Designing a helical minibinder against an SRPBCC family protein

How can a small binder grip a surface that is both oily and charged? The site on this target, an SRPBCC family protein from Actinomycetota, combines leucines and isoleucines with a glycine loop and arginines. Burying nonpolar side chains is favorable, but backbone groups and charges that lose their water need polar partners in return.

Target sequence: MRLLPRVVGGGWPVVIELGREMPGPPDVVWRLITDWENQDDWMLEASDFTVTSEQREGAGVEAEATITIGGIRTRDRVRVVGWEPERKLVIRHEGWVSGTGEILLARRDDGSTYMYWREELSPPLGVLGAIGLSALEPLMRRIFVRDLRVLEGLVRAAAAP

Starting binder, 63 residues: MSLEELRRLFEEFVRRYREYMELVEAGSDDVDEFEEYFAELFRSYLDFVDYLRRYLEEKAAEQ

All structures and effects on binding described here are computed estimates, untested by experiment.

The target's helical face presents L128, A135, L136, P138, L139, R142, I143 and R146. Beside it, strands bearing T68, I69 and I72 flank the loop residues G70 and G71. The binder offers Y20 and V24 from its first helix, S28 from the connecting loop, and V31, F34, E35, F38 and F42 from its second helix. Every substitution is made in the binder and judged against the current lead, the best design so far.

Trial 1. The substitutions are S28W, E35S, F38W and Y45W. On the target, S28 hydrogen-bonds through its backbone to R142, E35 bonds to the G70 backbone and lies against L139, F38 nestles among G70, I72, A135, L136 and L139, and Y45 grazes L128. Together, the changes leave predicted binding about the same, and the starting design remains the lead. W28 keeps the backbone bond. S35 loses its bond and meets target I69, W38 contacts target I69, I72, L136 and L139, and W45 reaches target I131. Binder D32 also gains a salt bridge to target R146, so gains may be offsetting losses.

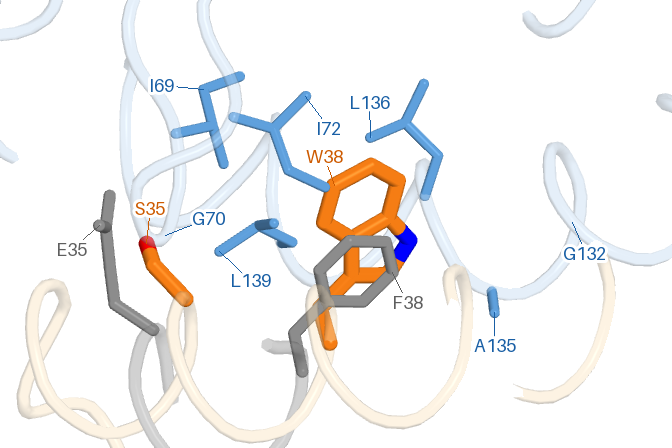
F38W and E35S near target I69, G70, I72, L136 and L139, with old side chains gray, new ones orange and target residues blue. In every panel, a dashed line is a polar contact in that particular model; only those that persist from model to model count as bonds in the text.

Trial 2. Y17S, Y20M, E35Q and F38N are combined. Y17 brushes target A135, Y20 hydrogen-bonds to that residue's backbone, and E35 and F38 sit between the target's loop and helix. If these substitutions are made, binding is likely to be far poorer, and the lead stands. No reliable bound arrangement emerges. Removing the hydroxyl at 20 and putting a polar amide in the nonpolar environment of 38 are both plausible causes.

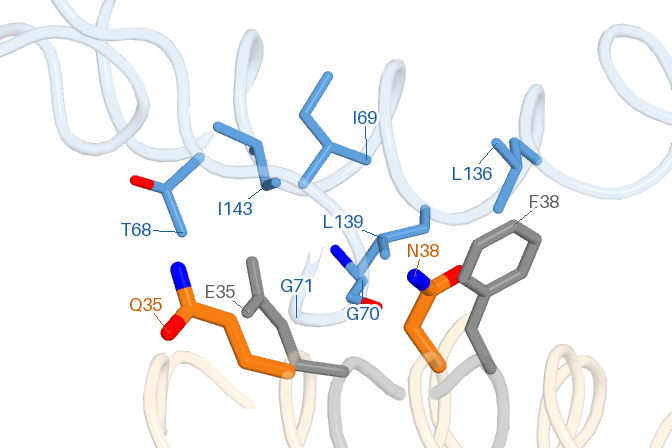
F38N and E35Q beside target I69, G70, L136 and L139.

Trial 3. V31W, F34E, E35W and F38I all alter the second helix. V31 rests against target R142 and R146, F34 against R142, and E35 and F38 against G70 and L139. Predicted binding gets much worse, and the set is discarded. The model cannot place this variant with confidence. Added bulk at 31 and 35, along with a smaller side chain at 38, may spoil the fit.

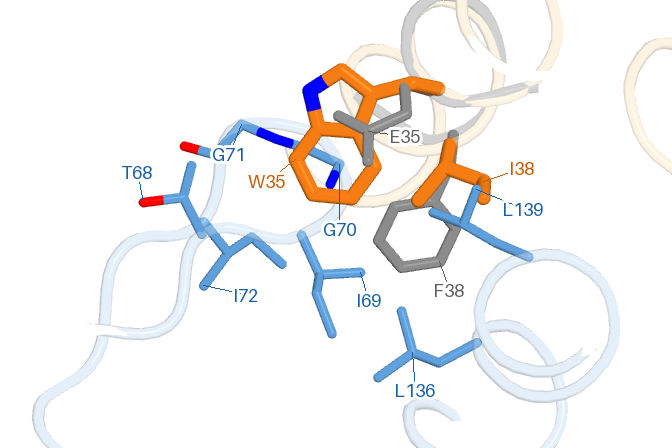
F38I and E35W, overlaid on the earlier design's pose, near target G70, I72, L136 and L139.

Trial 4. F34V replaces an aromatic ring that lies against target R142. Predicted binding goes up, and this variant becomes the current lead. V34 touches both R142 and L139 of the target. Elsewhere, binder Y20 settles against target A135, the backbone of binder V24 bonds to target R142, and binder D32 forms a salt bridge with target R146. The smaller side chain probably lets the binder seat more closely, allowing neighboring residues to reach their partners.

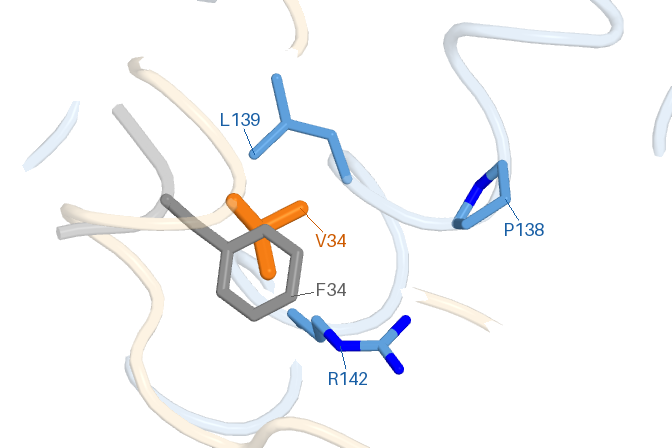
F34V beside target P138, L139 and R142.

Trial 5. Y20F, G27D, E35Y and F42I come together. On the target, Y20 bonds to A135, G27 skims R142, E35 bonds to G70, and F42 leans on I72. Afterward, the binder is expected to hold on far more loosely than the current lead, which is retained. Its placement becomes uncertain. Phenylalanine lacks the hydroxyl of Y20 and tyrosine lacks the carboxylate of E35, so both bonds to the target backbone may be forfeited.

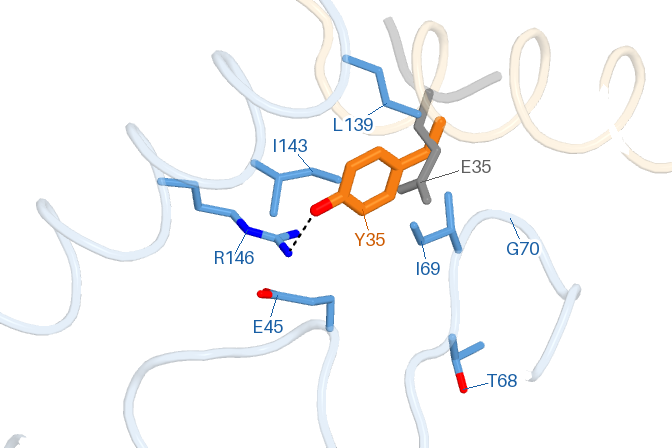
E35Y among target T68, I69, G70, L139 and R146.

Trial 6. The substitutions are M1L, M21R, L41F and Y45F. M1 and M21 have no persistent target partner, L41 grazes target A135, and Y45 now rests on target L128. In silico, this set should raise affinity, and all four substitutions pass into the new lead. L1 stays clear of the target, R21 just reaches target P138, and F41 and F45 keep their predecessors' contacts. These small differences do not explain the gain. Better packing within the binder is possible, but no single substitution can be credited.

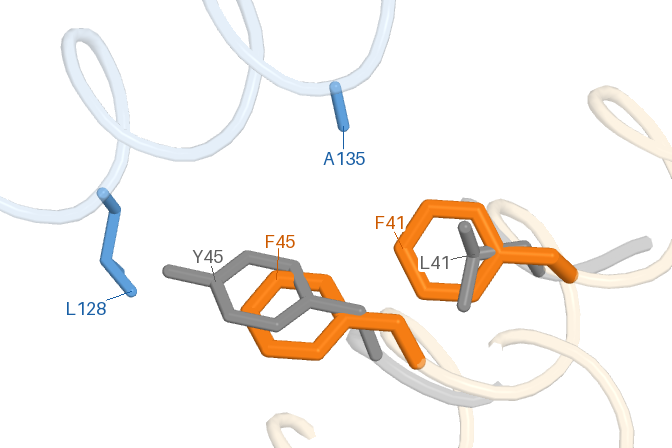
Y45F and L41F with target L128 and A135.

Trial 7. Y20D, S28E, V31D and F38L are tried. On the target, Y20 bonds to A135, S28 bonds to R142, V31 contacts R142, I143 and R146, and F38 fills the hydrophobic patch around L136. In this binder, the combination sharply reduces predicted binding and is dropped. No convincing complex is modelled. Acids near arginines might seem attractive, but they probably cannot repay the loss of shape and nonpolar contact at 20, 31 and 38.

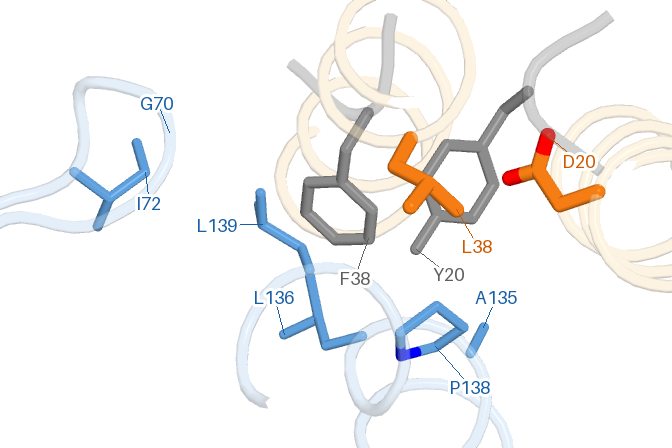
F38L and Y20D near target I72, A135, L136, P138 and L139.

Trial 8. E40P changes a second-helix residue with no lasting target contact. With this substitution, binding is likely to be poorer, so E40 stays. P40 also lies off the interface, yet the salt bridge from binder D32 to target R146 disappears, while binder V49 meets target L128. Proline cannot donate a helical backbone hydrogen bond, and it probably distorts the helix that carries much of the interface.

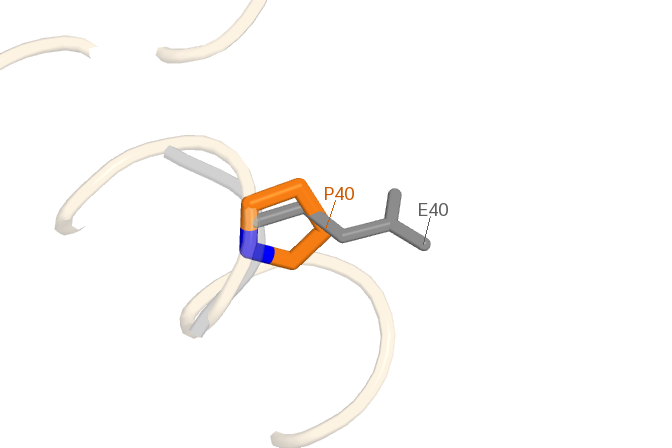
E40P, with no target residue near enough to be drawn.

Trial 9. E35S is now made alone. E35 hydrogen-bonds to the backbone of target G70 and lies against that residue and target L139. Modelled binding gets worse, and the lead is unchanged. S35 keeps the bond and the L139 contact but no longer fits against G70, while binder F38 trades target I72 for target W96. A hydrogen bond alone thus seems insufficient; glutamate's length or charge probably matters too. The other changes in trial 1 may have masked this cost.

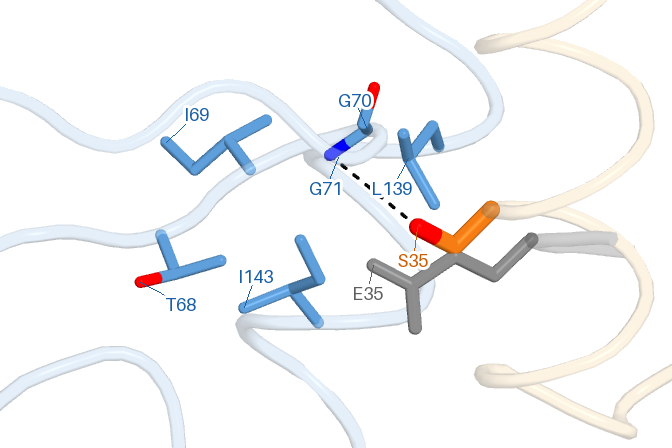
E35S beside target I69, G70, G71 and L139.

Trial 10. Y20G, V24A, V31I and E35R are combined. On the target, Y20 bonds to A135, V24 touches P138 and bonds to R142, V31 meets I143 and the arginines, and E35 bonds to G70. Predicted binding falls far below that of the current lead, which stands. The model finds no dependable docking. Trimming positions 20 and 24 removes much of the first helix's contact surface, and the charge reversal at 35 may add to the damage.

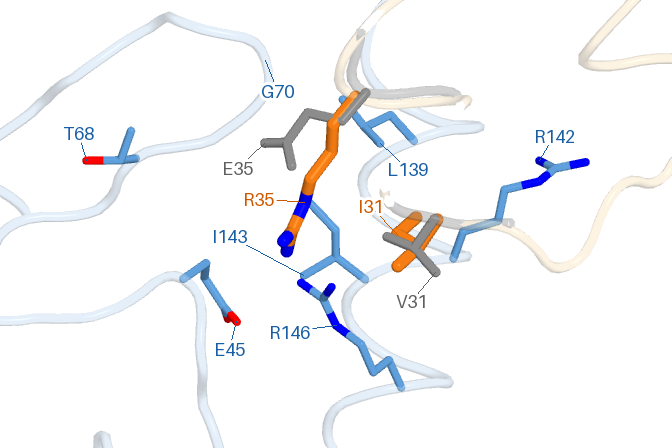
V31I and E35R, overlaid on the earlier design's pose, near target G70, L139, R142, I143 and R146.

Trial 11. The set is D32F, E35S, A39I and F45L. D32 pairs with target R146, E35 and A39 meet target G70, and F45 rests on target L128. This variant is predicted to grip much more loosely than the current lead and is set aside. F32 contacts target L44, S35 retains only target L139, I39 touches target G70 and G71, and L45 stays on L128. New nonpolar contacts apparently fail to make up for the lost salt bridge and hydrogen bond.

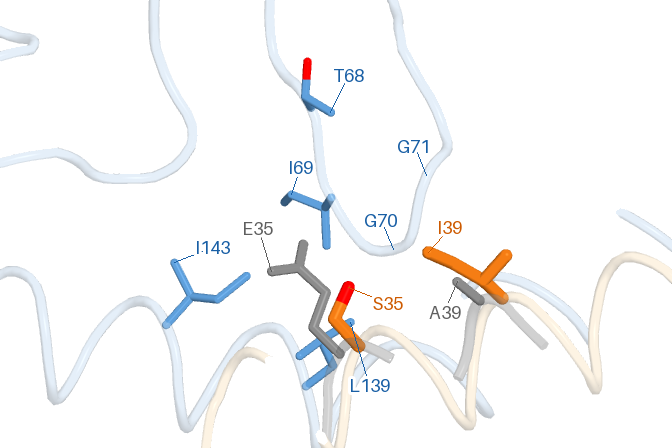
E35S and A39I near target I69, G70, G71 and L139.

Trial 12. Y17N, Y20E, E35K and F38D replace the tyrosines beside target A135 and the pair of residues spanning target G70 and L139. In silico, these substitutions should greatly lower affinity, and none is kept. No trustworthy binding mode remains. Burying aspartate among hydrophobic side chains is costly, which offers one explanation, although positions 20 and 35 change drastically too.

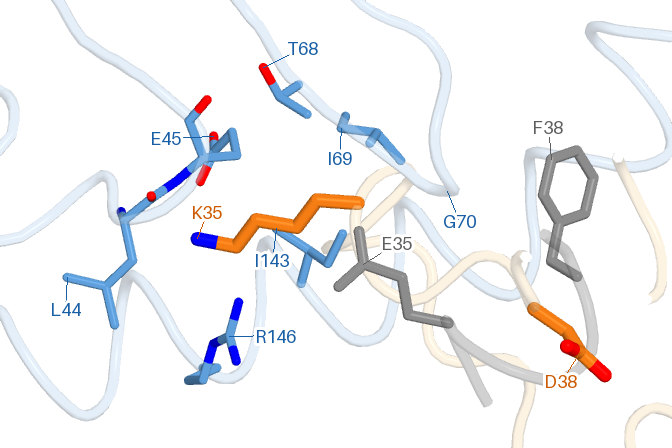
F38D and E35K, overlaid on the earlier design's pose, near target I69, G70, I143 and R146.

Trial 13. V24I, V31A, F38Q and A39S are made together. On the target, V24 touches P138, V31 touches I143 and the arginines, F38 covers the patch around L136, and A39 abuts G70. The combination strongly reduces predicted binding, so the lead stays. The variant has no well-defined position on the target. Y20 and E35 are both still present, suggesting that they cannot hold the complex once the surrounding nonpolar contacts are disrupted.

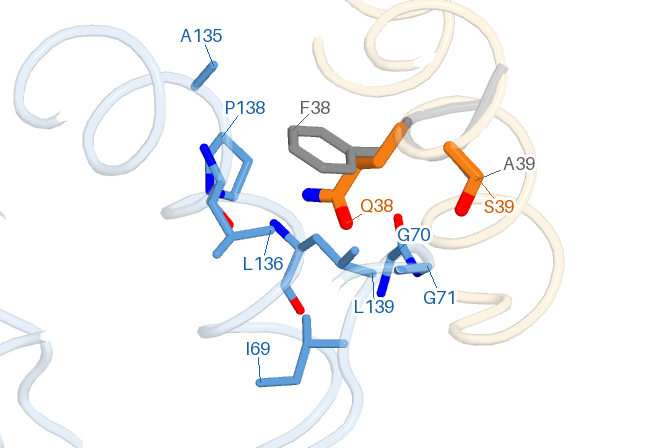
F38Q and A39S, overlaid on the earlier design's pose, near target G70, A135, L136 and L139.

Trial 14. The substitutions are R7K, E35T, F42G and L46A. R7 and L46 make no regular target contact, while E35 bonds to target G70 and F42 leans on target I72. If they are made, binding is likely to be poorer, and the lead is retained. T35 only brushes target G70 and L139, G42 loses the I72 contact, and binder V31 parts from target I143. Shorter side chains probably loosen the hold around the target's loop.

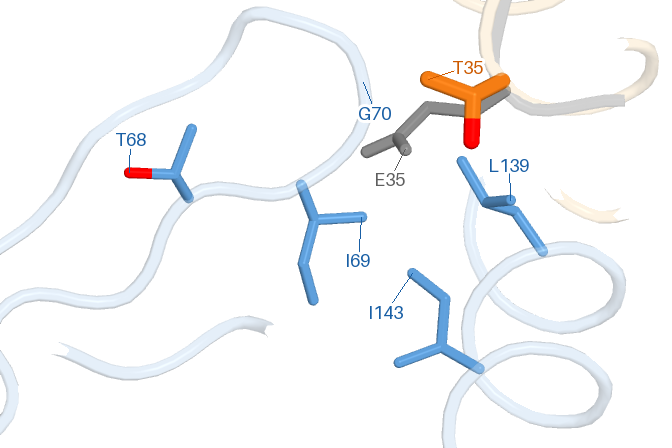
E35T beside target I69, G70, L139 and I143.

Trial 15. E11R, F38D, A39S and F42A are combined. E11 has no steady partner, whereas F38, A39 and F42 together cover target G70, I72 and the neighboring helix. Predicted binding gets much worse, and the set is rejected. The model yields no credible complex. Removing both aromatic rings and introducing a charge probably leaves the target's hydrophobic patch without a complementary surface.

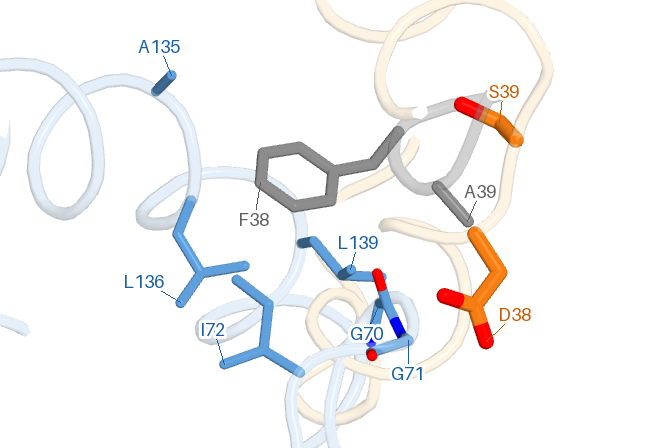
F38D and A39S, overlaid on the earlier design's pose, near target G70, I72, L136 and L139.

Trial 16. E35R alone replaces the glutamate that bonds to target G70 and lies against target L139. Computed binding is far down relative to the current lead, so E35 stays. R35 keeps the L139 contact but loses its hold on G70. Arginine cannot stand in for glutamate as a hydrogen-bond acceptor, and its positive charge may be unwelcome near the target's arginines. Length alone evidently does not suffice.

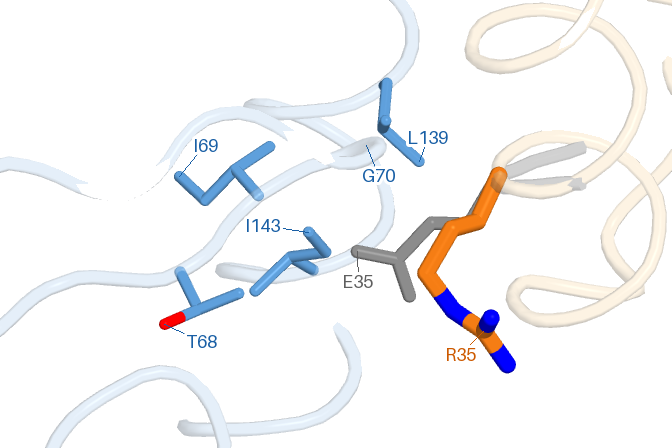
E35R among target T68, I69, G70, L139 and I143.

Trial 17. E11R, E35T, V49A and E57A are tried. Of the original residues, only E35 steadily engages the target, at G70 and L139. After these changes, the binder is expected to hold on far more loosely, and the lead is unchanged. T35 again lacks the hydrogen bond and makes only glancing contact. That probably contributes, but the contacts do not explain why the drop exceeds that in trial 14.

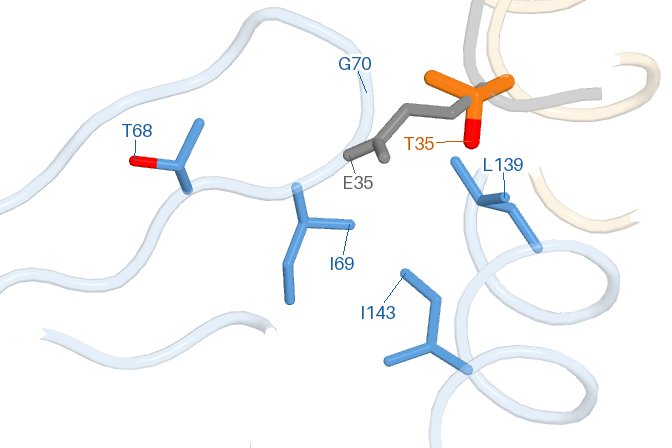
E35T near target T68, I69, G70 and L139.

The best design overall is the lead from trial 6, carrying M1L, M21R, F34V, L41F and Y45F. Its interface is modelled with confidence, and its predicted binding is far better than that of the starting design.

Final sequence: LSLEELRRLFEEFVRRYREYRELVEAGSDDVDEVEEYFAEFFRSFLDFVDYLRRYLEEKAAEQ

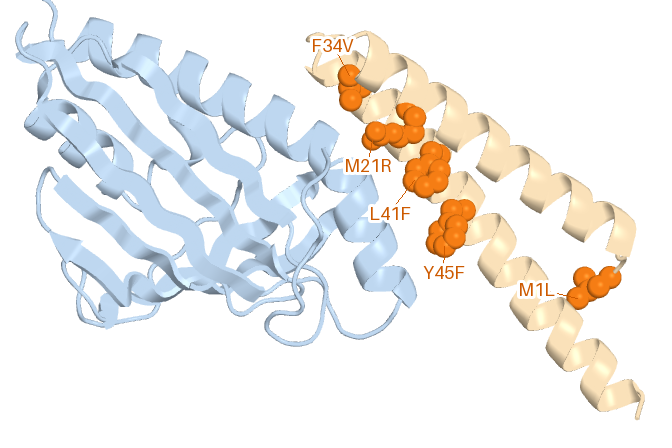
The whole final complex, with the target pale blue, the binder pale orange and side chains that differ from the start shown as orange spheres.

The predictions favor a hydrophobic center bordered by well-placed polar groups. At the center, binder position 38 appears to need a large aromatic side chain against target I72, L136 and L139. Phenylalanine serves, and tryptophan is tolerated in one combination. Every variant with a nonaromatic residue there fares much worse, although each carries other changes. Binder F42 and F45 extend the nonpolar surface to target I72 and L128.

Around this center, the models favor glutamate at binder position 35, bonding to the target's G70 backbone; serine and arginine each weaken predicted binding on their own. They favor valine over phenylalanine at 34, with the compact V24 and V31 also lying along the target helix. Binder Y20 bonds to the backbone of target A135, the backbones of binder V24 and S28 engage target R142, and binder D32 pairs with target R146. The case for keeping these side chains rests on their contacts and on combined substitutions. The predictions argue against a positive charge at 35, small or polar residues at 38, and proline within the second helix, even where it faces away from the target.